Interviewer: The surface this binder covers is a patch of strands and loops on a bacterial YdhG-like domain-containing protein, where aromatic side chains and a methionine lie among charged residues. The binder is a helical miniprotein of 85 residues.

The target sequence is MAAEKTIDAYILGLGDWRGEIVAALRHLIREAAPETRESIKWAQPVFESHGPFAYIKAFPRQVNFGFWRGADLDDPEGLLIGDGDRMRHVTITAPDQMRPDVFTAWVRQAVALNAAKGDPTRNR

The starting design is DILKAFGLNSPEKVELLLKALKIFRELVEEEGYEDDEDKQQEVFLRALERAAKENPELFKKAYKSEEEIESNIPQFYEAMLDLEN

How do they fit together?

Designer: Every structure and outcome here is computed, and none is measured. Binder helix 5 lies across the target's W42, Y55, F59, W68, M87 and T121. Helix 3 meets target K41, W42 and A43 and forms a salt bridge with target K5, while helix 1 makes a backbone hydrogen bond to target D85.

Interviewer: How would S71D/P74E/Q75M/Y77E, all in helix 5, alter the binder's engagement with the target?

Designer: It weakens predicted engagement. Binder P74 originally rests against target W42, Y55 and W68, with Y77 on W42, Q75 on M87, and S71 grazing Y55, F59 and N64. The variant has no reliable placement, so its contacts are unknown. Added carboxylates probably suit an aromatic surface poorly, but no single change can be blamed.

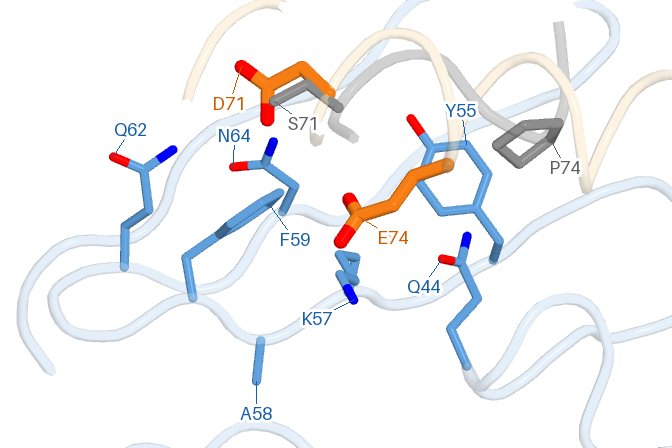
P74E and S71D laid onto the earlier design's pose near target Y55, F59 and N64, with old side chains gray, new ones orange and target residues blue. Throughout, dashed lines are the polar contacts of just the one model drawn; some don't hold up in repeat predictions, and the text doesn't count them.

Interviewer: Does E67D, in helix 5, weaken or strengthen the binder's grip?

Designer: It weakens the modelled grip. Binder E67 only brushes target F59, and with aspartate the pose is uncertain. The charge stays and the side chain shortens, but so faint a contact doesn't explain the loss.

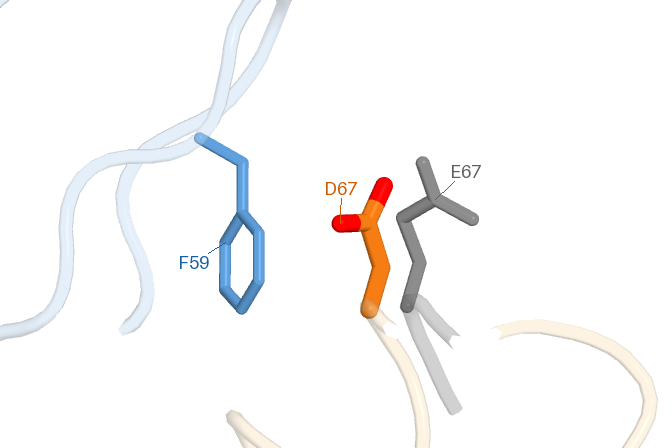
E67D beside target F59.

Interviewer: F59L, in the binder's helix 4: keep or toss?

Designer: Toss; predicted binding worsens. The binder's F59 has no lasting contact with the target, and the leucine variant finds no dependable pose. An effect on the binder's internal packing is possible, though the interface offers no explanation.

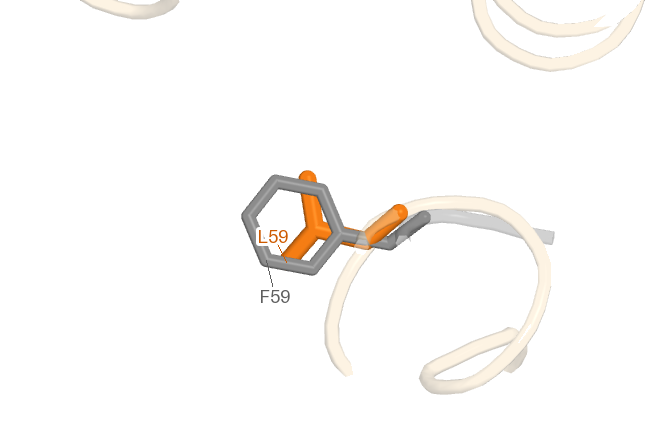
Binder F59L laid onto the earlier design's pose, with no target residue close enough to draw.

Interviewer: What does Q41K, in helix 3, do to engagement?

Designer: Engagement is predicted to weaken. Binder Q41 lies against target K41 and W42, whereas the variant cannot be placed with confidence. A positive charge beside the target's own lysine plausibly causes repulsion.

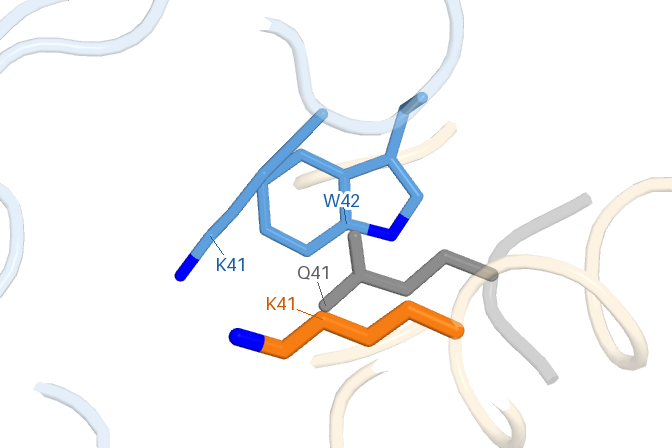
Binder Q41K beside target K41 and W42.

Interviewer: Is the grip weaker or stronger with L45Q, also in helix 3?

Designer: Weaker, by prediction. Binder L45 sits on target W42 and A43, and no clear pose emerges with glutamine. An indole ring and a methyl group probably suit leucine better than an amide that needs hydrogen-bond partners.

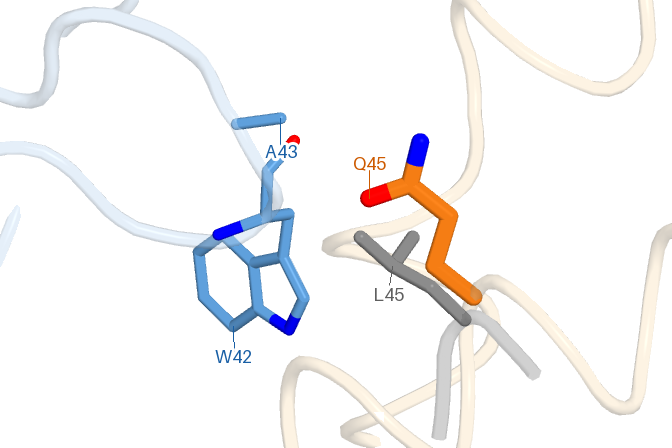
L45Q beside target W42 and A43.

Interviewer: Keep or toss Q75R, in helix 5?

Designer: Toss; computed binding worsens. Binder Q75 leans on target M87, while arginine leaves the binding arrangement unresolved. A longer, charged side chain may be hard to accommodate against methionine.

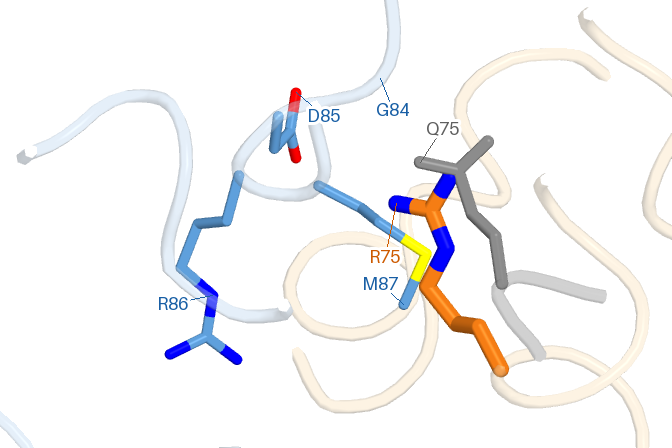
Q75R near target G84, D85, R86 and M87.

Interviewer: How would A5I/Q41E/L45M/E78P, across helices 1, 3 and 5, affect engagement?

Designer: It weakens expected engagement. Beforehand, binder A5 bonds to the backbone of target D85, Q41 and L45 flank target W42, and E78 touches target T121. Afterwards there is no trustworthy pose. Proline could disturb helix 5, but its effect can't be separated from the others.

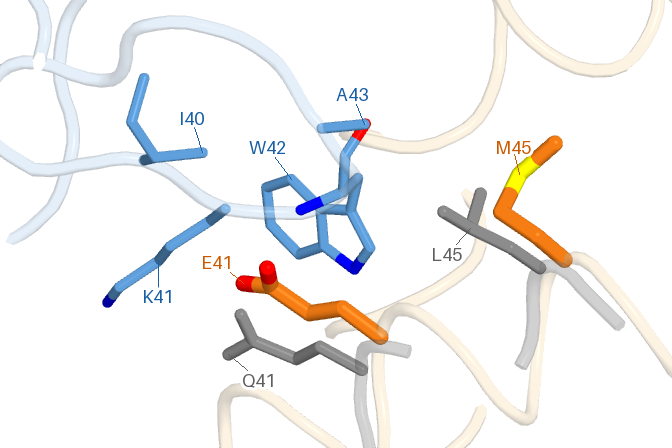
Q41E and L45M laid onto the earlier design's pose near target I40, K41, W42 and A43.

Interviewer: Does P74Y, in helix 5, loosen or tighten the grip?

Designer: It loosens the predicted grip. Binder P74 nestles against target W42, Y55 and W68, and the tyrosine variant has no convincing placement. I infer that the compact proline ring fits among those aromatics where a large ring struggles.

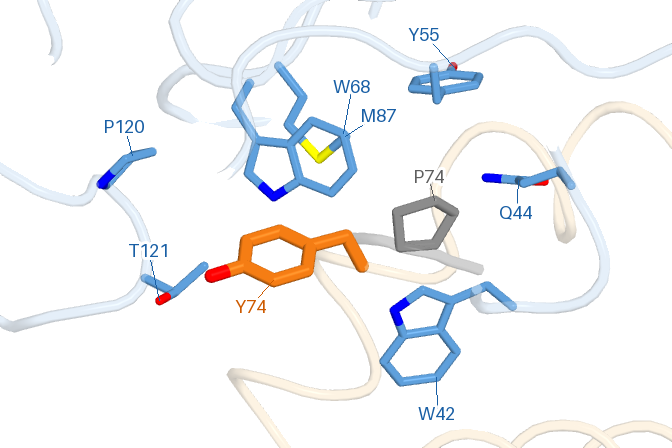
P74Y among target W42, Y55, W68 and M87.

Interviewer: K4R, in helix 1: keep or toss?

Designer: Toss; modelled binding worsens. Binder K4 just skims target G84, and the arginine variant's position is uncertain. Both residues are positive, and the contacts don't account for the difference.

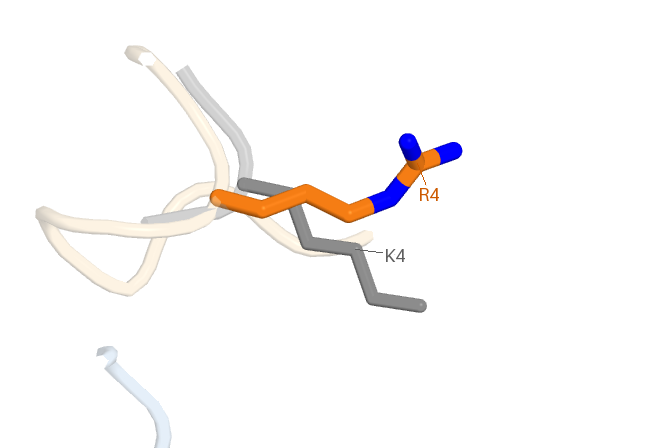
K4R, with no target residue close enough to draw.

Interviewer: What happens to engagement with I2N/A5H/Q41Y/L45V, in helices 1 and 3?

Designer: It is predicted to weaken, so the starting sequence remains the best design so far. Binder I2 has no regular target partner, but A5 holds target D85, and Q41 and L45 both meet target W42. The variant gives no reliable pose. Valine's shorter reach or the added rings might matter, though none is isolated.

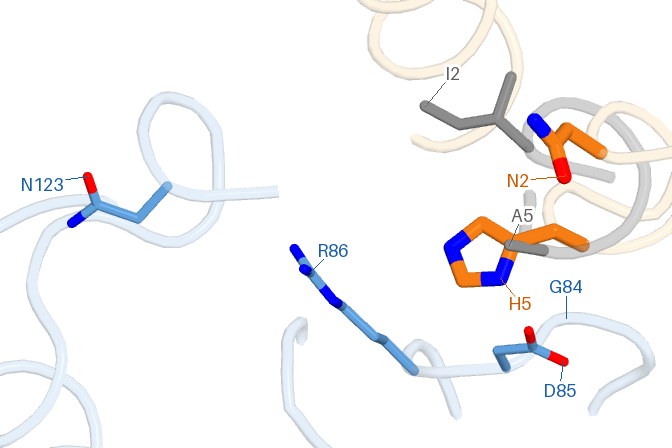
A5H and I2N with target G84, D85, R86 and N123.

Interviewer: Does Q41H, in helix 3, weaken or strengthen the grip?

Designer: It greatly strengthens the predicted grip, giving a new best design so far. Like glutamine, binder H41 lies against target K41 and W42, and elsewhere binder P74 gains contact with target M87. A flat, mostly neutral imidazole may fit against the tryptophan without the repulsion suspected for lysine.

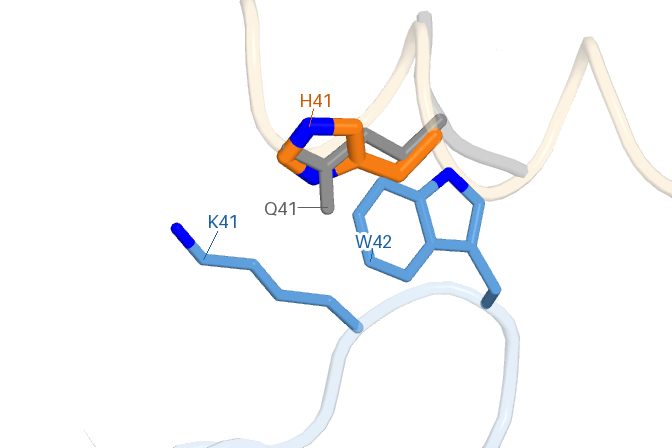
Binder Q41H beside target K41 and W42.

Interviewer: G7S, in the loop after helix 1: keep or toss?

Designer: Toss; predicted binding becomes far worse. Binder G7 only grazes target D83 and G84, while serine hydrogen-bonds to D83 and the G84 backbone. However, binder A5 loses both its backbone bond and its packing with target D85, and binder P74 loses target M87. The new bonds seem to come at the cost of a better overall seating.

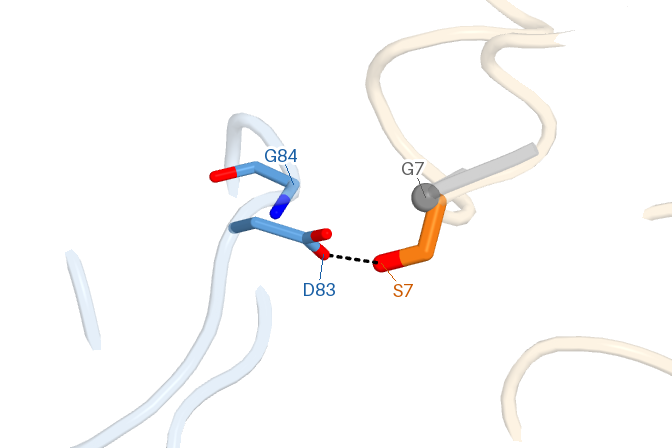
G7S beside target D83 and G84.

Interviewer: How would I73V, in helix 5, alter engagement?

Designer: It strengthens modelled engagement and is carried forward with H41. Both isoleucine and valine rest on target W42. The smaller side chain may let the helix settle more comfortably, but the unchanged contact doesn't establish why.

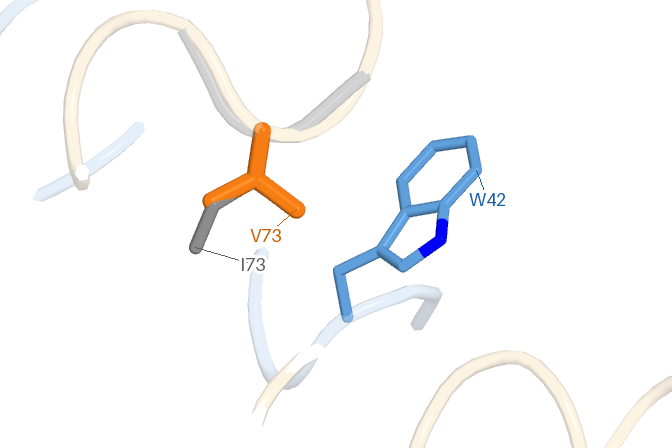
I73V beside target W42.

Interviewer: Is the grip weaker or stronger with A5V/K13S/E67F/V73I, in helices 1, 2 and 5?

Designer: Far weaker, by prediction. In the best design so far, binder A5 holds target D85 and K13 brushes target D83, while E67 and V73 lie on target F59 and W42 respectively. The variant cannot be reliably positioned. It undoes the favorable I73V, but the other changes could also contribute.

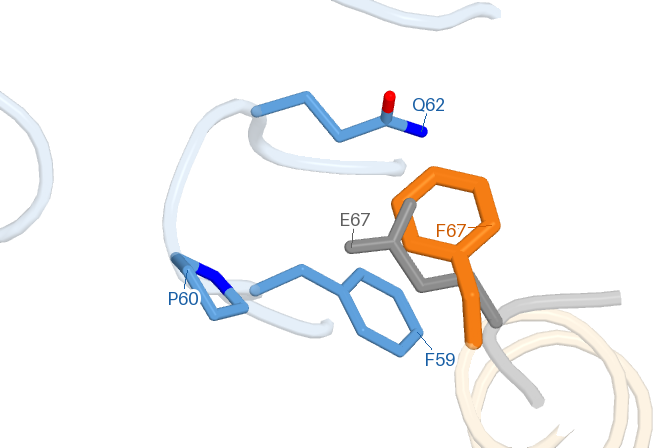
E67F near target F59, P60 and Q62.

Interviewer: Keep or toss G7R/N9H/S71L/Q75F, in the loop after helix 1 and in helix 5?

Designer: Toss; computed binding worsens sharply. Binder G7 and N9 lightly touch target D83, S71 makes a backbone hydrogen bond with target Y55 and also bonds to N64, and binder Q75 meets target M87. No dependable pose remains. Leucine lacks serine's hydroxyl and arginine lacks glycine's flexibility, but either explanation is tentative.

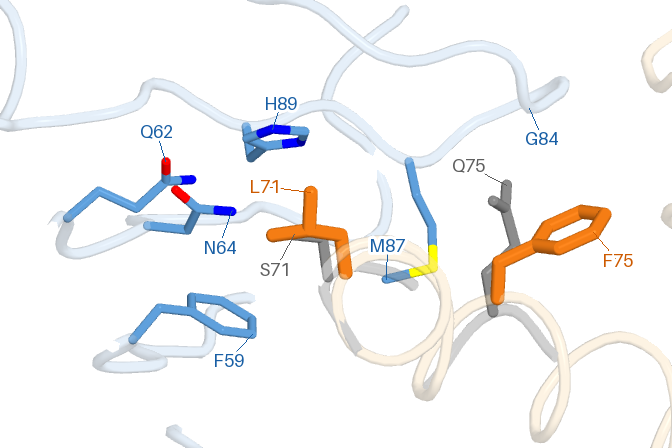
S71L and Q75F near target F59, N64 and M87.

Interviewer: What does E70L, in helix 5, do to engagement?

Designer: It strengthens predicted engagement and joins the best design so far. Leucine covers target F59 as glutamate does, and is probably a better partner for that nonpolar ring. Elsewhere, binder E42 gives up its salt bridge with target K5, instead touching target W42 and hydrogen-bonding to the backbone of W42 and A43.

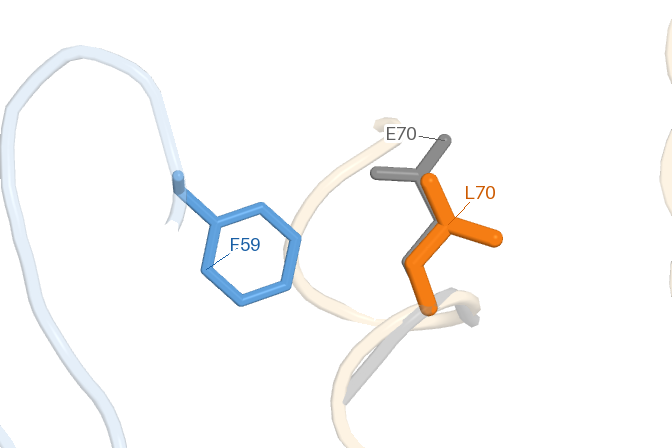
E70L beside target F59.

Interviewer: Does P74G, in helix 5, loosen or tighten the grip?

Designer: It loosens the expected grip severely. Binder P74 by now contacts target W42, Y55, W68 and M87, and with glycine the pose is unresolved. Removing the ring likely leaves a gap and a floppier backbone. Since tyrosine also loses here, proline's size and shape appear to matter.

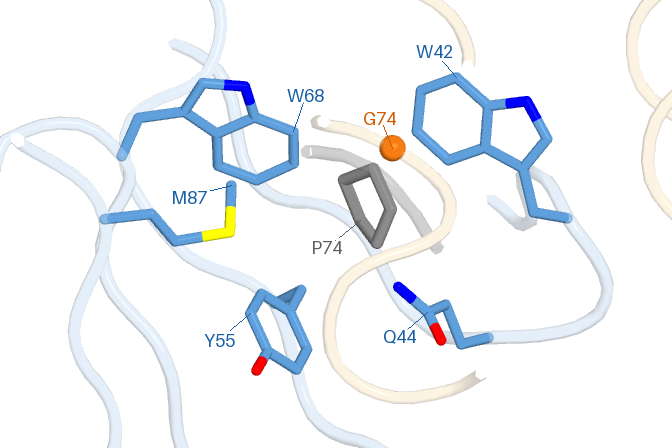
P74G among target W42, Y55, W68 and M87.

Interviewer: L3F/F6Y/E42D/F59L, in helices 1, 3 and 4: keep or toss?

Designer: Keep; predicted binding improves, and the whole set goes forward. Binder F6 only skims target G84, whereas Y6 lies against target R124 and hydrogen-bonds to it, plausibly through the added hydroxyl. Binder D42 trades the glutamate's contacts with target W42 and A43 for a salt bridge with target K5, and binder K39 no longer sits close to that like-charged lysine.

Binder positions 3 and 59 make no persistent target contact before or after. No single change earns the credit, and F59L, unfavorable alone in the starting design, may be helpful here or merely outweighed.

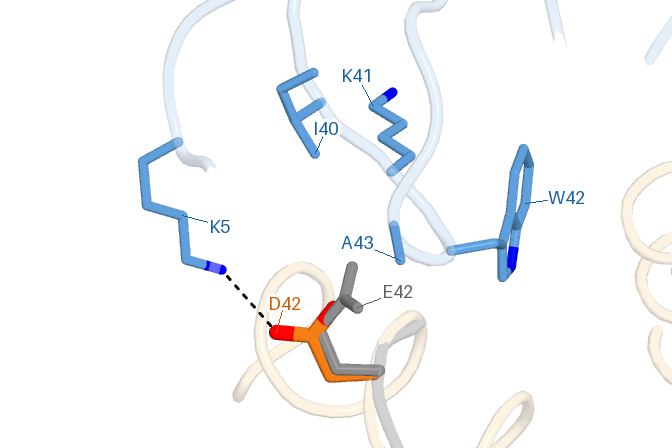
Binder E42D near target K5, K41, W42 and A43.

Interviewer: How would A5P, in helix 1, affect engagement?

Designer: It leaves predicted engagement about the same, so alanine stays. Proline preserves both the packing and the backbone hydrogen bond with target D85. Since proline has no amide hydrogen, that bond presumably uses the binder's carbonyl.

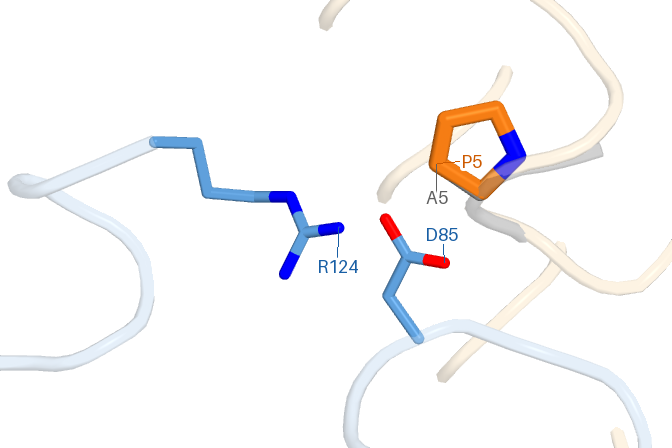
A5P near target D85 and R124.

Interviewer: Which design is best overall?

Designer: The one carrying L3F/F6Y/Q41H/E42D/F59L/E70L/I73V. It is predicted to bind far better than the start, with a confidently modelled interface.

Its sequence is DIFKAYGLNSPEKVELLLKALKIFRELVEEEGYEDDEDKQHDVFLRALERAAKENPELLKKAYKSEEEILSNVPQFYEAMLDLEN

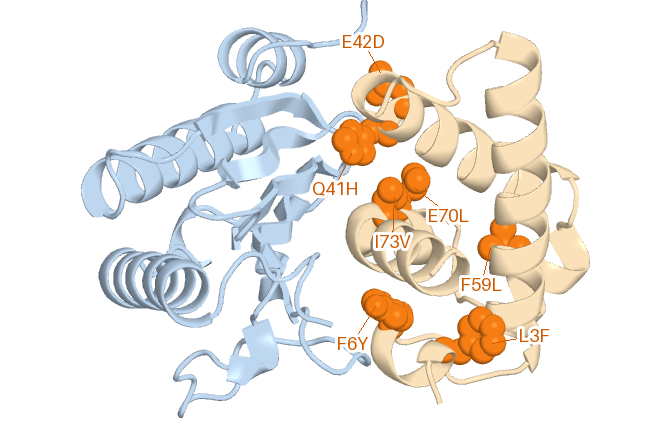
The whole final complex, with the target pale blue, the binder pale orange and side chains that differ from the start as orange spheres.

Interviewer: What does this target want from a binder?

Designer: The predictions favor a close, largely nonpolar fit around target W42, supplied by binder H41, L45, V73, P74 and Y77. Single changes support histidine at 41, leucine over glutamine at 45, valine over isoleucine at 73, and proline at 74. They also favor leucine at 70 against target F59, with E67 retained near that ring and Q75 against target M87.

Around this core, the favored design has polar anchors: binder A5 to the backbone of target D85, where proline also serves, S71 to target Y55 and N64, Y6 to target R124, and D42 to target K5. Y6 and D42 are supported only as part of a group.

The predictions argue against lysine at binder position 41, arginine at 75, and either a bulky ring or no side chain at 74. They also disfavor serine at 7, where new hydrogen bonds come with the loss of existing contacts.